Binder design against a DUF3558 domain-containing protein from Mycobacteroides

Target sequence: MTSLRAACALTLAITCASCGQPDRPEPVASEAPTSALAPLDLGRSDGTTFDPCHAFTPSELRNWGLTPQQVYAVGGVNTGLRGCEWESASNTEIWNLNMFVSNVTVQSMWDKGEKKIAVAGVDAAQHQEPEMCVVTLPAQRSSVSVNLGGDSGRAGIDLCAKAVEIAKGTLPKIPK

Starting minibinder sequence: SNDKKFEAEVGDDKYDVIVDDDDLLFIKSRKGGRVPPLDVLSVLGDPDYDDDDIIEYIKDVLKGLNPEYDRKDVKVRKTK

Predicted starting complex, target first:
Amino acid sequence: MTSLRAACALTLAITCASCGQPDRPEPVASEAPTSALAPLDLGRSDGTTFDPCHAFTPSELRNWGLTPQQVYAVGGVNTGLRGCEWESASNTEIWNLNMFVSNVTVQSMWDKGEKKIAVAGVDAAQHQEPEMCVVTLPAQRSSVSVNLGGDSGRAGIDLCAKAVEIAKGTLPKIPK
Amino acid sequence: SNDKKFEAEVGDDKYDVIVDDDDLLFIKSRKGGRVPPLDVLSVLGDPDYDDDDIIEYIKDVLKGLNPEYDRKDVKVRKTK
Repeated sequence: MTSLRAACALTLAITCASCGQPDRPEPVASEAPTSALAPLDLGRSDGTTFDPCHAFTPSELRNWGLTPQQVYAVGGVNTGLRGCEWESASNTEIWNLNMFVSNVTVQSMWDKGEKKIAVAGVDAAQHQEPEMCVVTLPAQRSSVSVNLGGDSGRAGIDLCAKAVEIAKGTLPKIPK
Repeated sequence: SNDKKFEAEVGDDKYDVIVDDDDLLFIKSRKGGRVPPLDVLSVLGDPDYDDDDIIEYIKDVLKGLNPEYDRKDVKVRKTK
């Protein structure tokens, strides 16, 4: 299943708590549950429920210039990344999209010197090379990367402009 | 910089890999595209990992990225 070398120990702690629990109608102020989360494991990709492999309709993918059939699906929440790849639909503009989820954050990308950009009012990271553009978006406690790659100058498009376009379409799909 | 650098090859596919001083692994295809950075310490679970540990991890990552690869055909070498 997963081929990434990760501590893929699947721990299922199924606790059946059906009834009889003493409920407190008022929360304890010092125990706010949403702000006291354990640090995320960077060997996993479970800080968001966003699923890049099933987030888009065929029409949305075609509108970006992609063949809607995925080339690959990789990883899972118990590995350090998960995501899918699509190929461009053109015979003359040769590029691909990889969209990945990772528990490495946008802040980590800025700390590594990636450019801060705004995508539809959301602060994101951008990394540009001659045959590649990556836009990294915040996604709950994870990040989502929109990774476009070309091949020997055959992309025929502005990879960063396309990455921003796809990132704009991705943001509404990412859970808050 | 103190980055470690590797090259990986399987069939016609070639990858450049960097492990930086913060134990983040960056892997990119020479055709373009990049995997999000991976935290080597979290994955290996050993703060004393060496270059051979990184080489084996790169093979695992590439097999995961393309299930059609045979892990034994992935060739990895350190370049810096």

All structures and binding outcomes here were predicted by computation, not measured.

1. The first round changed the binder by p.Phe26Tyr/p.Leu44Lys. Phe26 had grazed target Met109 and Lys112, while Leu44 had no steady partner. With these changes, predicted affinity fell sharply, and the starting binder remained the working design. The variant could not be placed reliably on the target, so contacts offered no explanation.

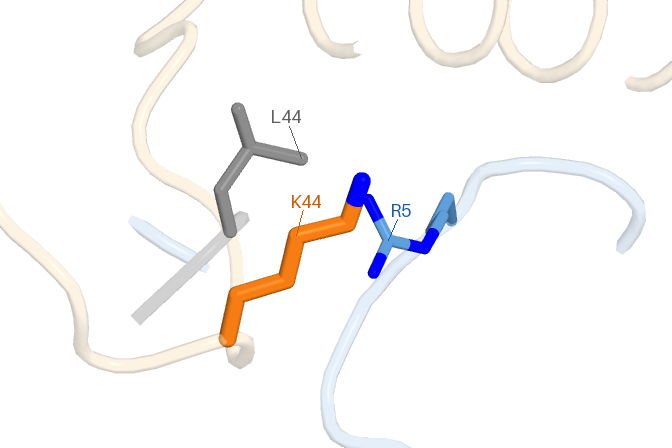
Binder p.Leu44Lys near target Arg5, overlaid on the earlier pose, with the old side chain gray, the new one orange and target residues blue. The close-ups each come from a single predicted structure, whose polar contacts are dashed; the discussion ignores those that don't recur across predictions.

2. In p.Asp20Leu/p.Lys31Arg, binder Asp20 had formed a salt bridge with target Lys112, and binder Lys31 had brushed target Glu131 and Gly149 to Asp151. The pair badly hurt predicted binding and was dropped. No dependable complex emerged. Leucine cannot form a salt bridge, a plausible cost, although neither change was tested alone.

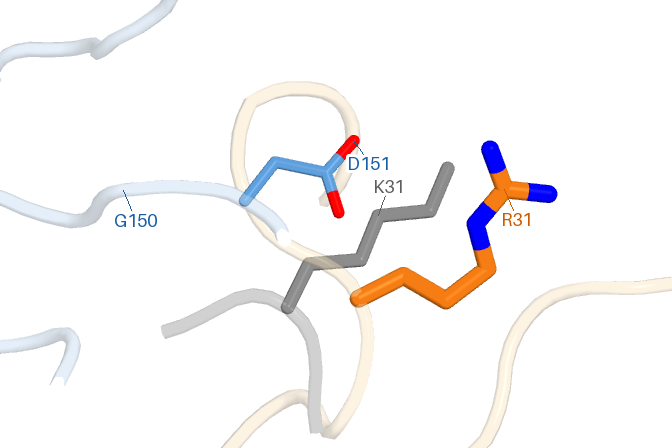
Binder p.Lys31Arg near target Gly150 and Asp151, overlaid on the earlier pose.

3. Next came p.Asp20Tyr/p.Asp60Tyr, replacing the same partner of target Lys112 and a helix residue without steady contact. The modelled grip loosened greatly, and the variant was discarded. Its position was uncertain, but a second setback with an uncharged residue 20 suggested that the acid mattered.

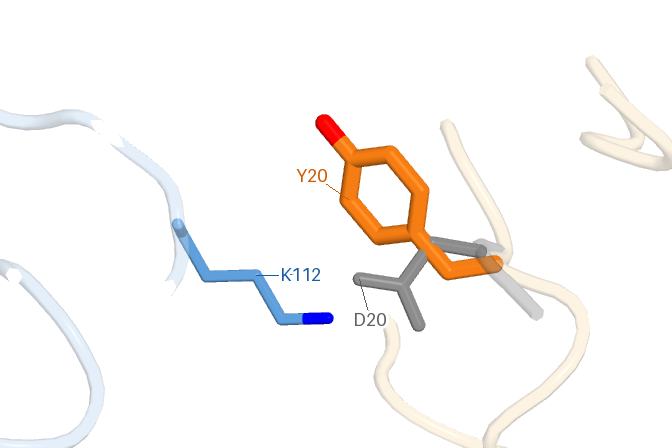
Binder p.Asp20Tyr near target Lys112, overlaid on the earlier pose.

4. The changes p.Phe26Trp/p.Asn66Val replaced the ring that grazed target Met109 and Lys112 and a loop residue hydrogen-bonded to target Tyr72. In the prediction, this mutant looked like an improvement, and it became the working design. Trp26 lay against target Lys112, while Val66 only skimmed target Cys8 and Thr11. The binder shifted, gaining hydrogen bonds from its Tyr57 to the target Thr79 backbone and from its Val43 backbone to target Arg44, while giving up some packing at target Leu42, Tyr72 and Met132. The broader ring may have covered the lysine's hydrocarbon stem better, but either change could have driven the gain.

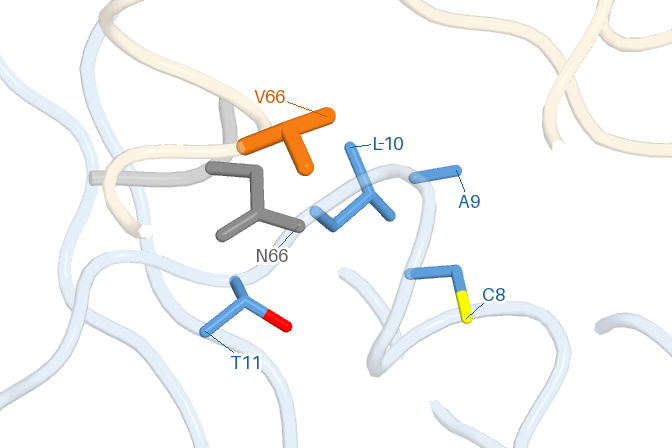
Binder p.Asn66Val near target Cys8 to Thr11, with the old binder overlaid on the new pose.

5. This round introduced p.Lys14Arg/p.Arg34Tyr. Binder Lys14 had no regular partner, whereas Arg34 had a salt bridge to target Glu114, packing with target His127, Met132 and Val134, and a backbone hydrogen bond to target Asn147. The predicted association was far weaker than in the working design, which was retained. Without a reliable complex, the loss could not be assigned to either change.

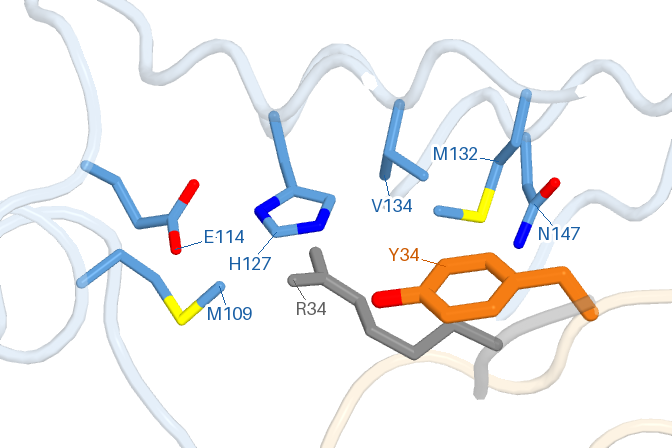
Binder p.Arg34Tyr among target Glu114, His127, Met132, Val134 and Asn147.

6. In p.Asp13Val/p.Pro37Val, binder Asp13 had made no lasting contact, and Pro37 had rested on target Val104 and Met109. With both valines in place, predicted affinity dropped steeply, and neither was kept. The binding arrangement was unresolved. Since valine is also nonpolar, proline's shape and restraint of the loop may have been what mattered.

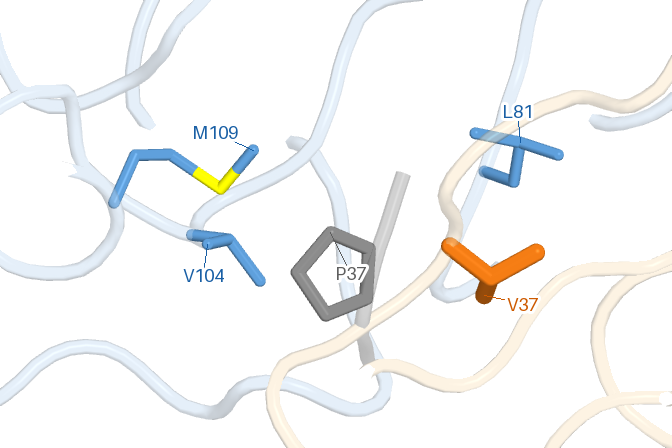
Binder p.Pro37Val beside target Leu81, Val104 and Met109.

7. The pair p.Val43Ser/p.Leu65Ala altered both binder helices. Val43 had bonded through its backbone to target Arg44, and Leu65 had nestled against target Leu10, Val74 and Leu81. The changes severely hurt computed binding and were set aside. No trustworthy placement resulted, but alanine was probably too short to cover that hydrophobic patch.

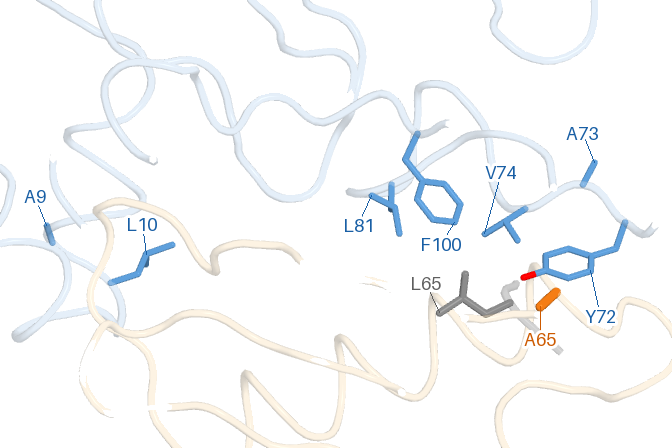
Binder p.Leu65Ala near target Leu10, Val74, Leu81 and Phe100.

8. With p.Trp26Ile/p.Leu65Val, the binder exchanged its ring against target Lys112 and its leucine against target Leu10, Val74 and Leu81. The predicted grip slackened greatly, so the working design stood. In a shifted pose, Ile26 had no steady contact and Val65 only brushed target Val74 and Glu85. Both replacements were hydrophobic but smaller, suggesting that reach mattered at one or both sites.

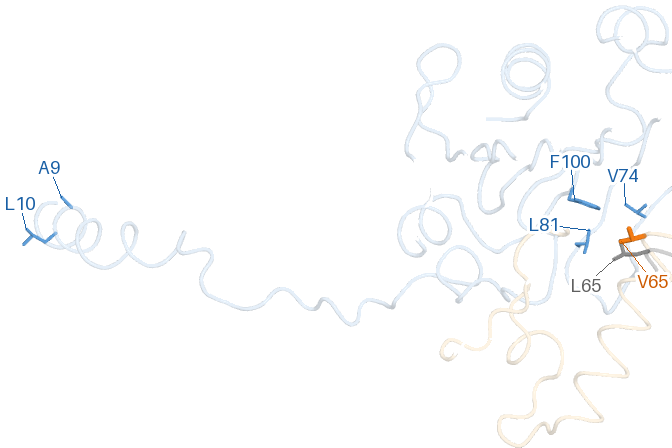
Binder p.Leu65Val near target Leu10, Val74 and Leu81.

9. In p.Pro36Val/p.Asp60Gln, binder Pro36 had sat against target Leu81, Phe100 and Ser102, and Asp60 had lightly met target Thr79. The modelled mutant looked like a long step backward and was dropped. It had no convincing placement. Losing the fit of a rigid proline against leucine and an aromatic ring was one plausible cause.

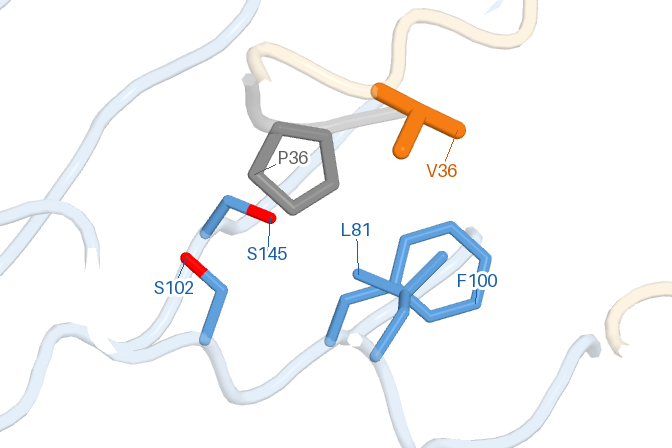
Binder p.Pro36Val beside target Leu81, Phe100, Ser102 and Ser145.

10. The changes p.Asp60Leu/p.Gly64Val lay a helical turn apart, where the binder had just reached target Thr79 and Val74, respectively. Predicted binding was weaker than in the working design, which stayed. Both new side chains pressed on target Thr79, and Val64 also met target Val74 and Gly75, but the binder shifted and lost its hydrogen bond to target Arg44. Added bulk may have hindered the close approach that glycine allowed.

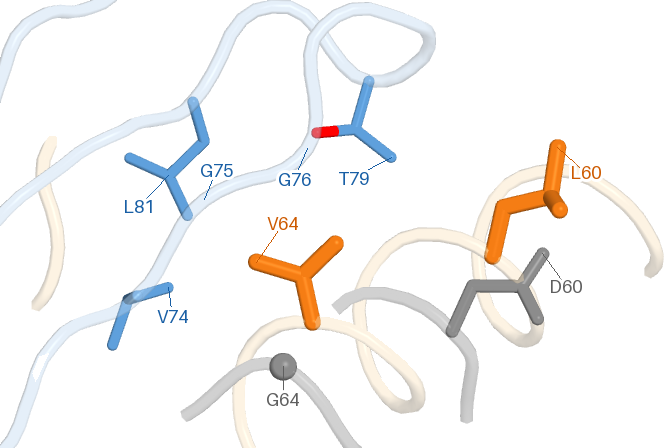
Binder p.Asp60Leu/p.Gly64Val near target Val74, Gly75 and Thr79.

11. Next was p.Asp22Trp/p.Val43Tyr. Binder Asp22 had lain against target Lys112 in a salt bridge, and Val43 had made the backbone bond to target Arg44. When these aromatics went in, expected affinity fell sharply, and they were rejected. No reliable complex was obtained, leaving lost charge pairing and crowding as possible causes.

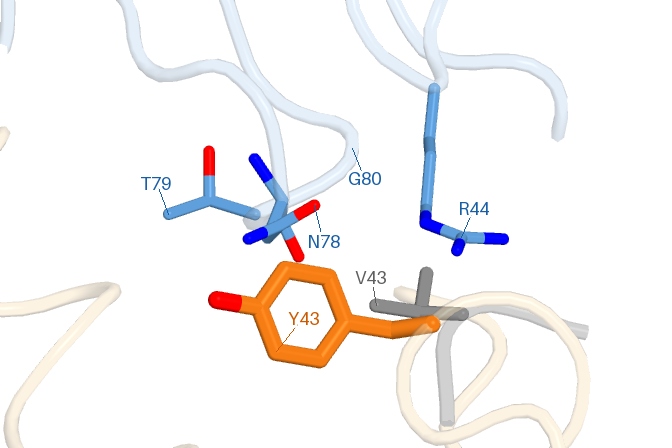
Binder p.Val43Tyr near target Arg44 and Asn78 to Gly80, overlaid on the earlier pose.

12. The pair p.Leu24Met/p.Lys28Asn altered one binder strand, where Leu24 had leaned on target Lys112 and Lys28 no longer had a steady partner. It greatly hurt predicted binding and was not kept. Met24 only grazed target Val104, and the shifted binder lost its hydrogen bonds to target Arg44 and Thr79. Branched leucine may have seated the strand better than flexible methionine, although a positive charge was also removed.

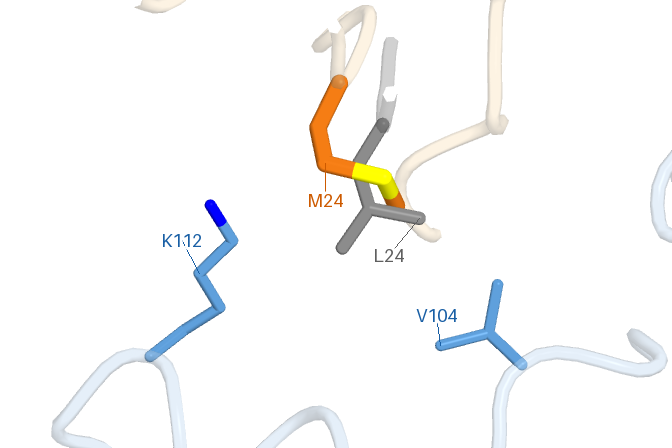
Binder p.Leu24Met near target Val104 and Lys112.

13. In p.Asp13Lys/p.Arg34Tyr, binder Asp13 had lacked a stable contact, while Arg34 had engaged target Glu114, His127, Met132, Val134 and Asn147. The modelled grip tightened, and this variant became the working design. The pose shifted, losing the bond to target Arg44. Tyr34 lay against target Met132, Val134 and Asn147 without the old salt bridge, and Lys13 found no steady partner. An aromatic ring plausibly suited this partly nonpolar surface, yet the same tyrosine had fared very poorly alongside p.Lys14Arg. The accompanying change therefore seemed to matter, in a way the contacts did not explain.

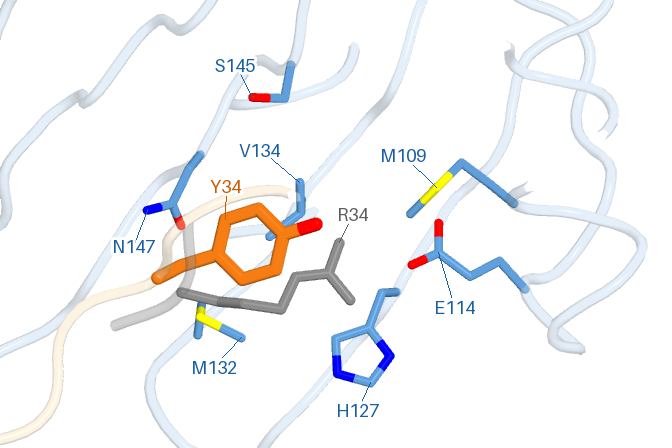
Binder p.Arg34Tyr among target Glu114, Met132, Val134 and Asn147.

14. The changes p.Asp22Ser/p.Leu65Ala replaced an acid paired with target Lys112 and a leucine resting on target Val74 and Leu81. By prediction, the mutant looked like a major step backward, and it was discarded. Ser22 made a hydrogen bond to target Lys112, while Ala65 merely skimmed target Ala73 and Val74. The binder moved, and its Trp26 came off the lysine. New contacts elsewhere apparently could not repay the lost charge pairing and packing.

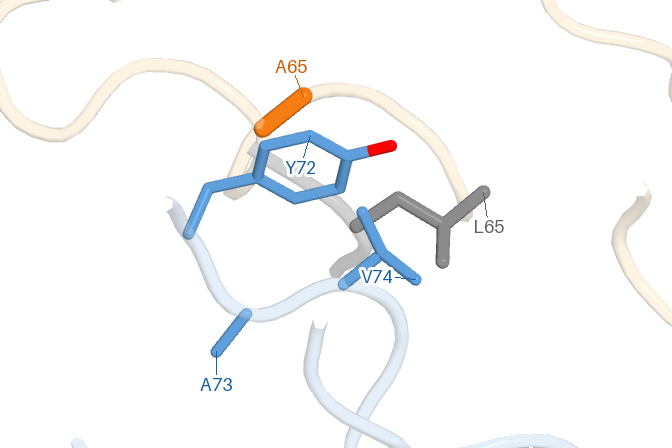
Binder p.Leu65Ala near target Tyr72 to Val74, with the old binder overlaid on the new pose.

15. In p.Asp22Asn/p.Val66Ile, binder Asp22 had bridged to target Lys112, and Val66 had no consistent contact. The computed association was far weaker than in the working design, which was kept. The variant could not be positioned with confidence. Asparagine is close to aspartate in size but neutral, which pointed to the charge, though Ile66 could have contributed.

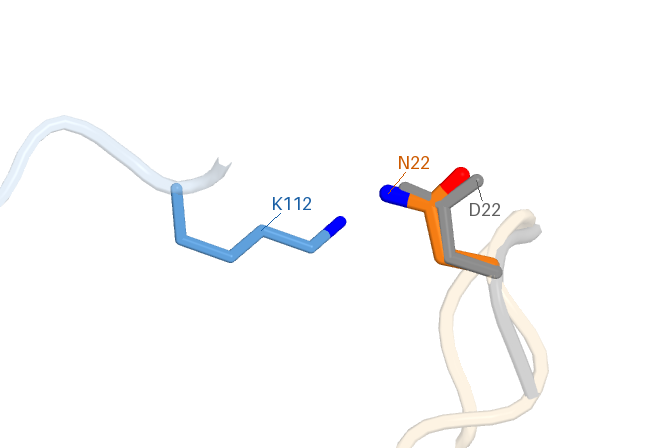
Binder p.Asp22Asn near target Lys112, overlaid on the earlier pose.

16. This round introduced p.Tyr57Phe/p.Pro67Arg. Binder Tyr57 had rested on target Thr79 and hydrogen-bonded to its backbone, while Pro67 had grazed target Ala73. With these changes predicted affinity fell, and neither was retained. Phe57 kept the packing without the hydrogen bond, and Arg67 lay against target Tyr72. The missing hydroxyl was a likely cost, though removing proline might also have loosened the loop.

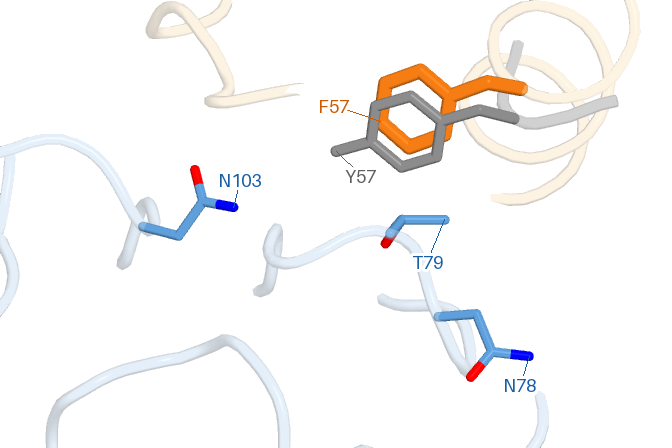
Binder p.Tyr57Phe near target Asn78, Thr79 and Asn103.

17. In p.Leu24Asp/p.Asp39Val, binder Leu24 had leaned on target Lys112, and the backbone of binder Asp39 had hydrogen-bonded to target Asn103. The pair badly hurt predicted binding and was dropped. No dependable complex emerged. Position 24 may have needed nonpolar packing more than another acid near the lysine, but the two changes were not separated.

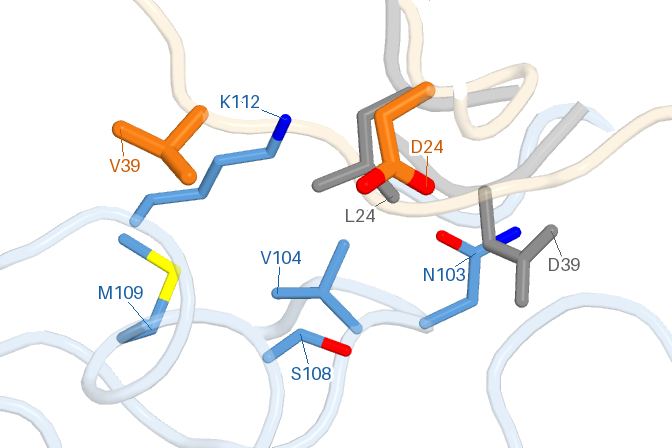
Binder p.Leu24Asp/p.Asp39Val near target Asn103, Val104 and Lys112, overlaid on the earlier pose.

The best design came from round 13 and carried p.Asp13Lys/p.Phe26Trp/p.Arg34Tyr/p.Asn66Val. Its interface was modelled with confidence, and its predicted binding was far better than that of the starting binder.

Final sequence: SNDKKFEAEVGDKKYDVIVDDDDLLWIKSRKGGYVPPLDVLSVLGDPDYDDDDIIEYIKDVLKGLVPEYDRKDVKVRKTK

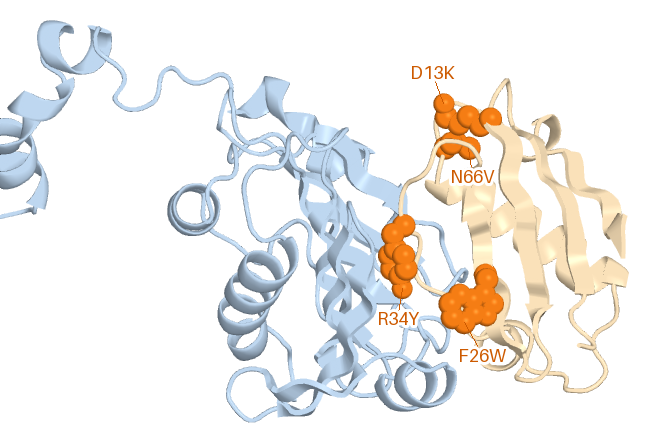
The final complex, with the target pale blue, the binder pale orange and side chains differing from the start as orange spheres.

The predictions favored surrounding target Lys112 with acids at binder positions 20 and 22, and with leucine at 24 and tryptophan at 26 for packing. In the binder loop, they favored prolines at 36 and 37 against target Leu81, Phe100, Val104 and Met109. Binder Tyr34 fitted against target Met132 and Val134, but was favored only in the variant carrying Lys13. On the second binder helix, the preferred residues were a hydrogen-bonding tyrosine at 57 for target Thr79, glycine at 64, whose backbone bonded to that of target Gly75, and a full-sized leucine at 65 for target Val74 and Leu81.

Because changes always came in pairs, these preferences remained inferences. The predictions argued against neutralizing the two acids, replacing the two prolines or Leu24, shrinking residue 26 or 65, removing the hydroxyl at 57, or adding bulk at 60 and 64.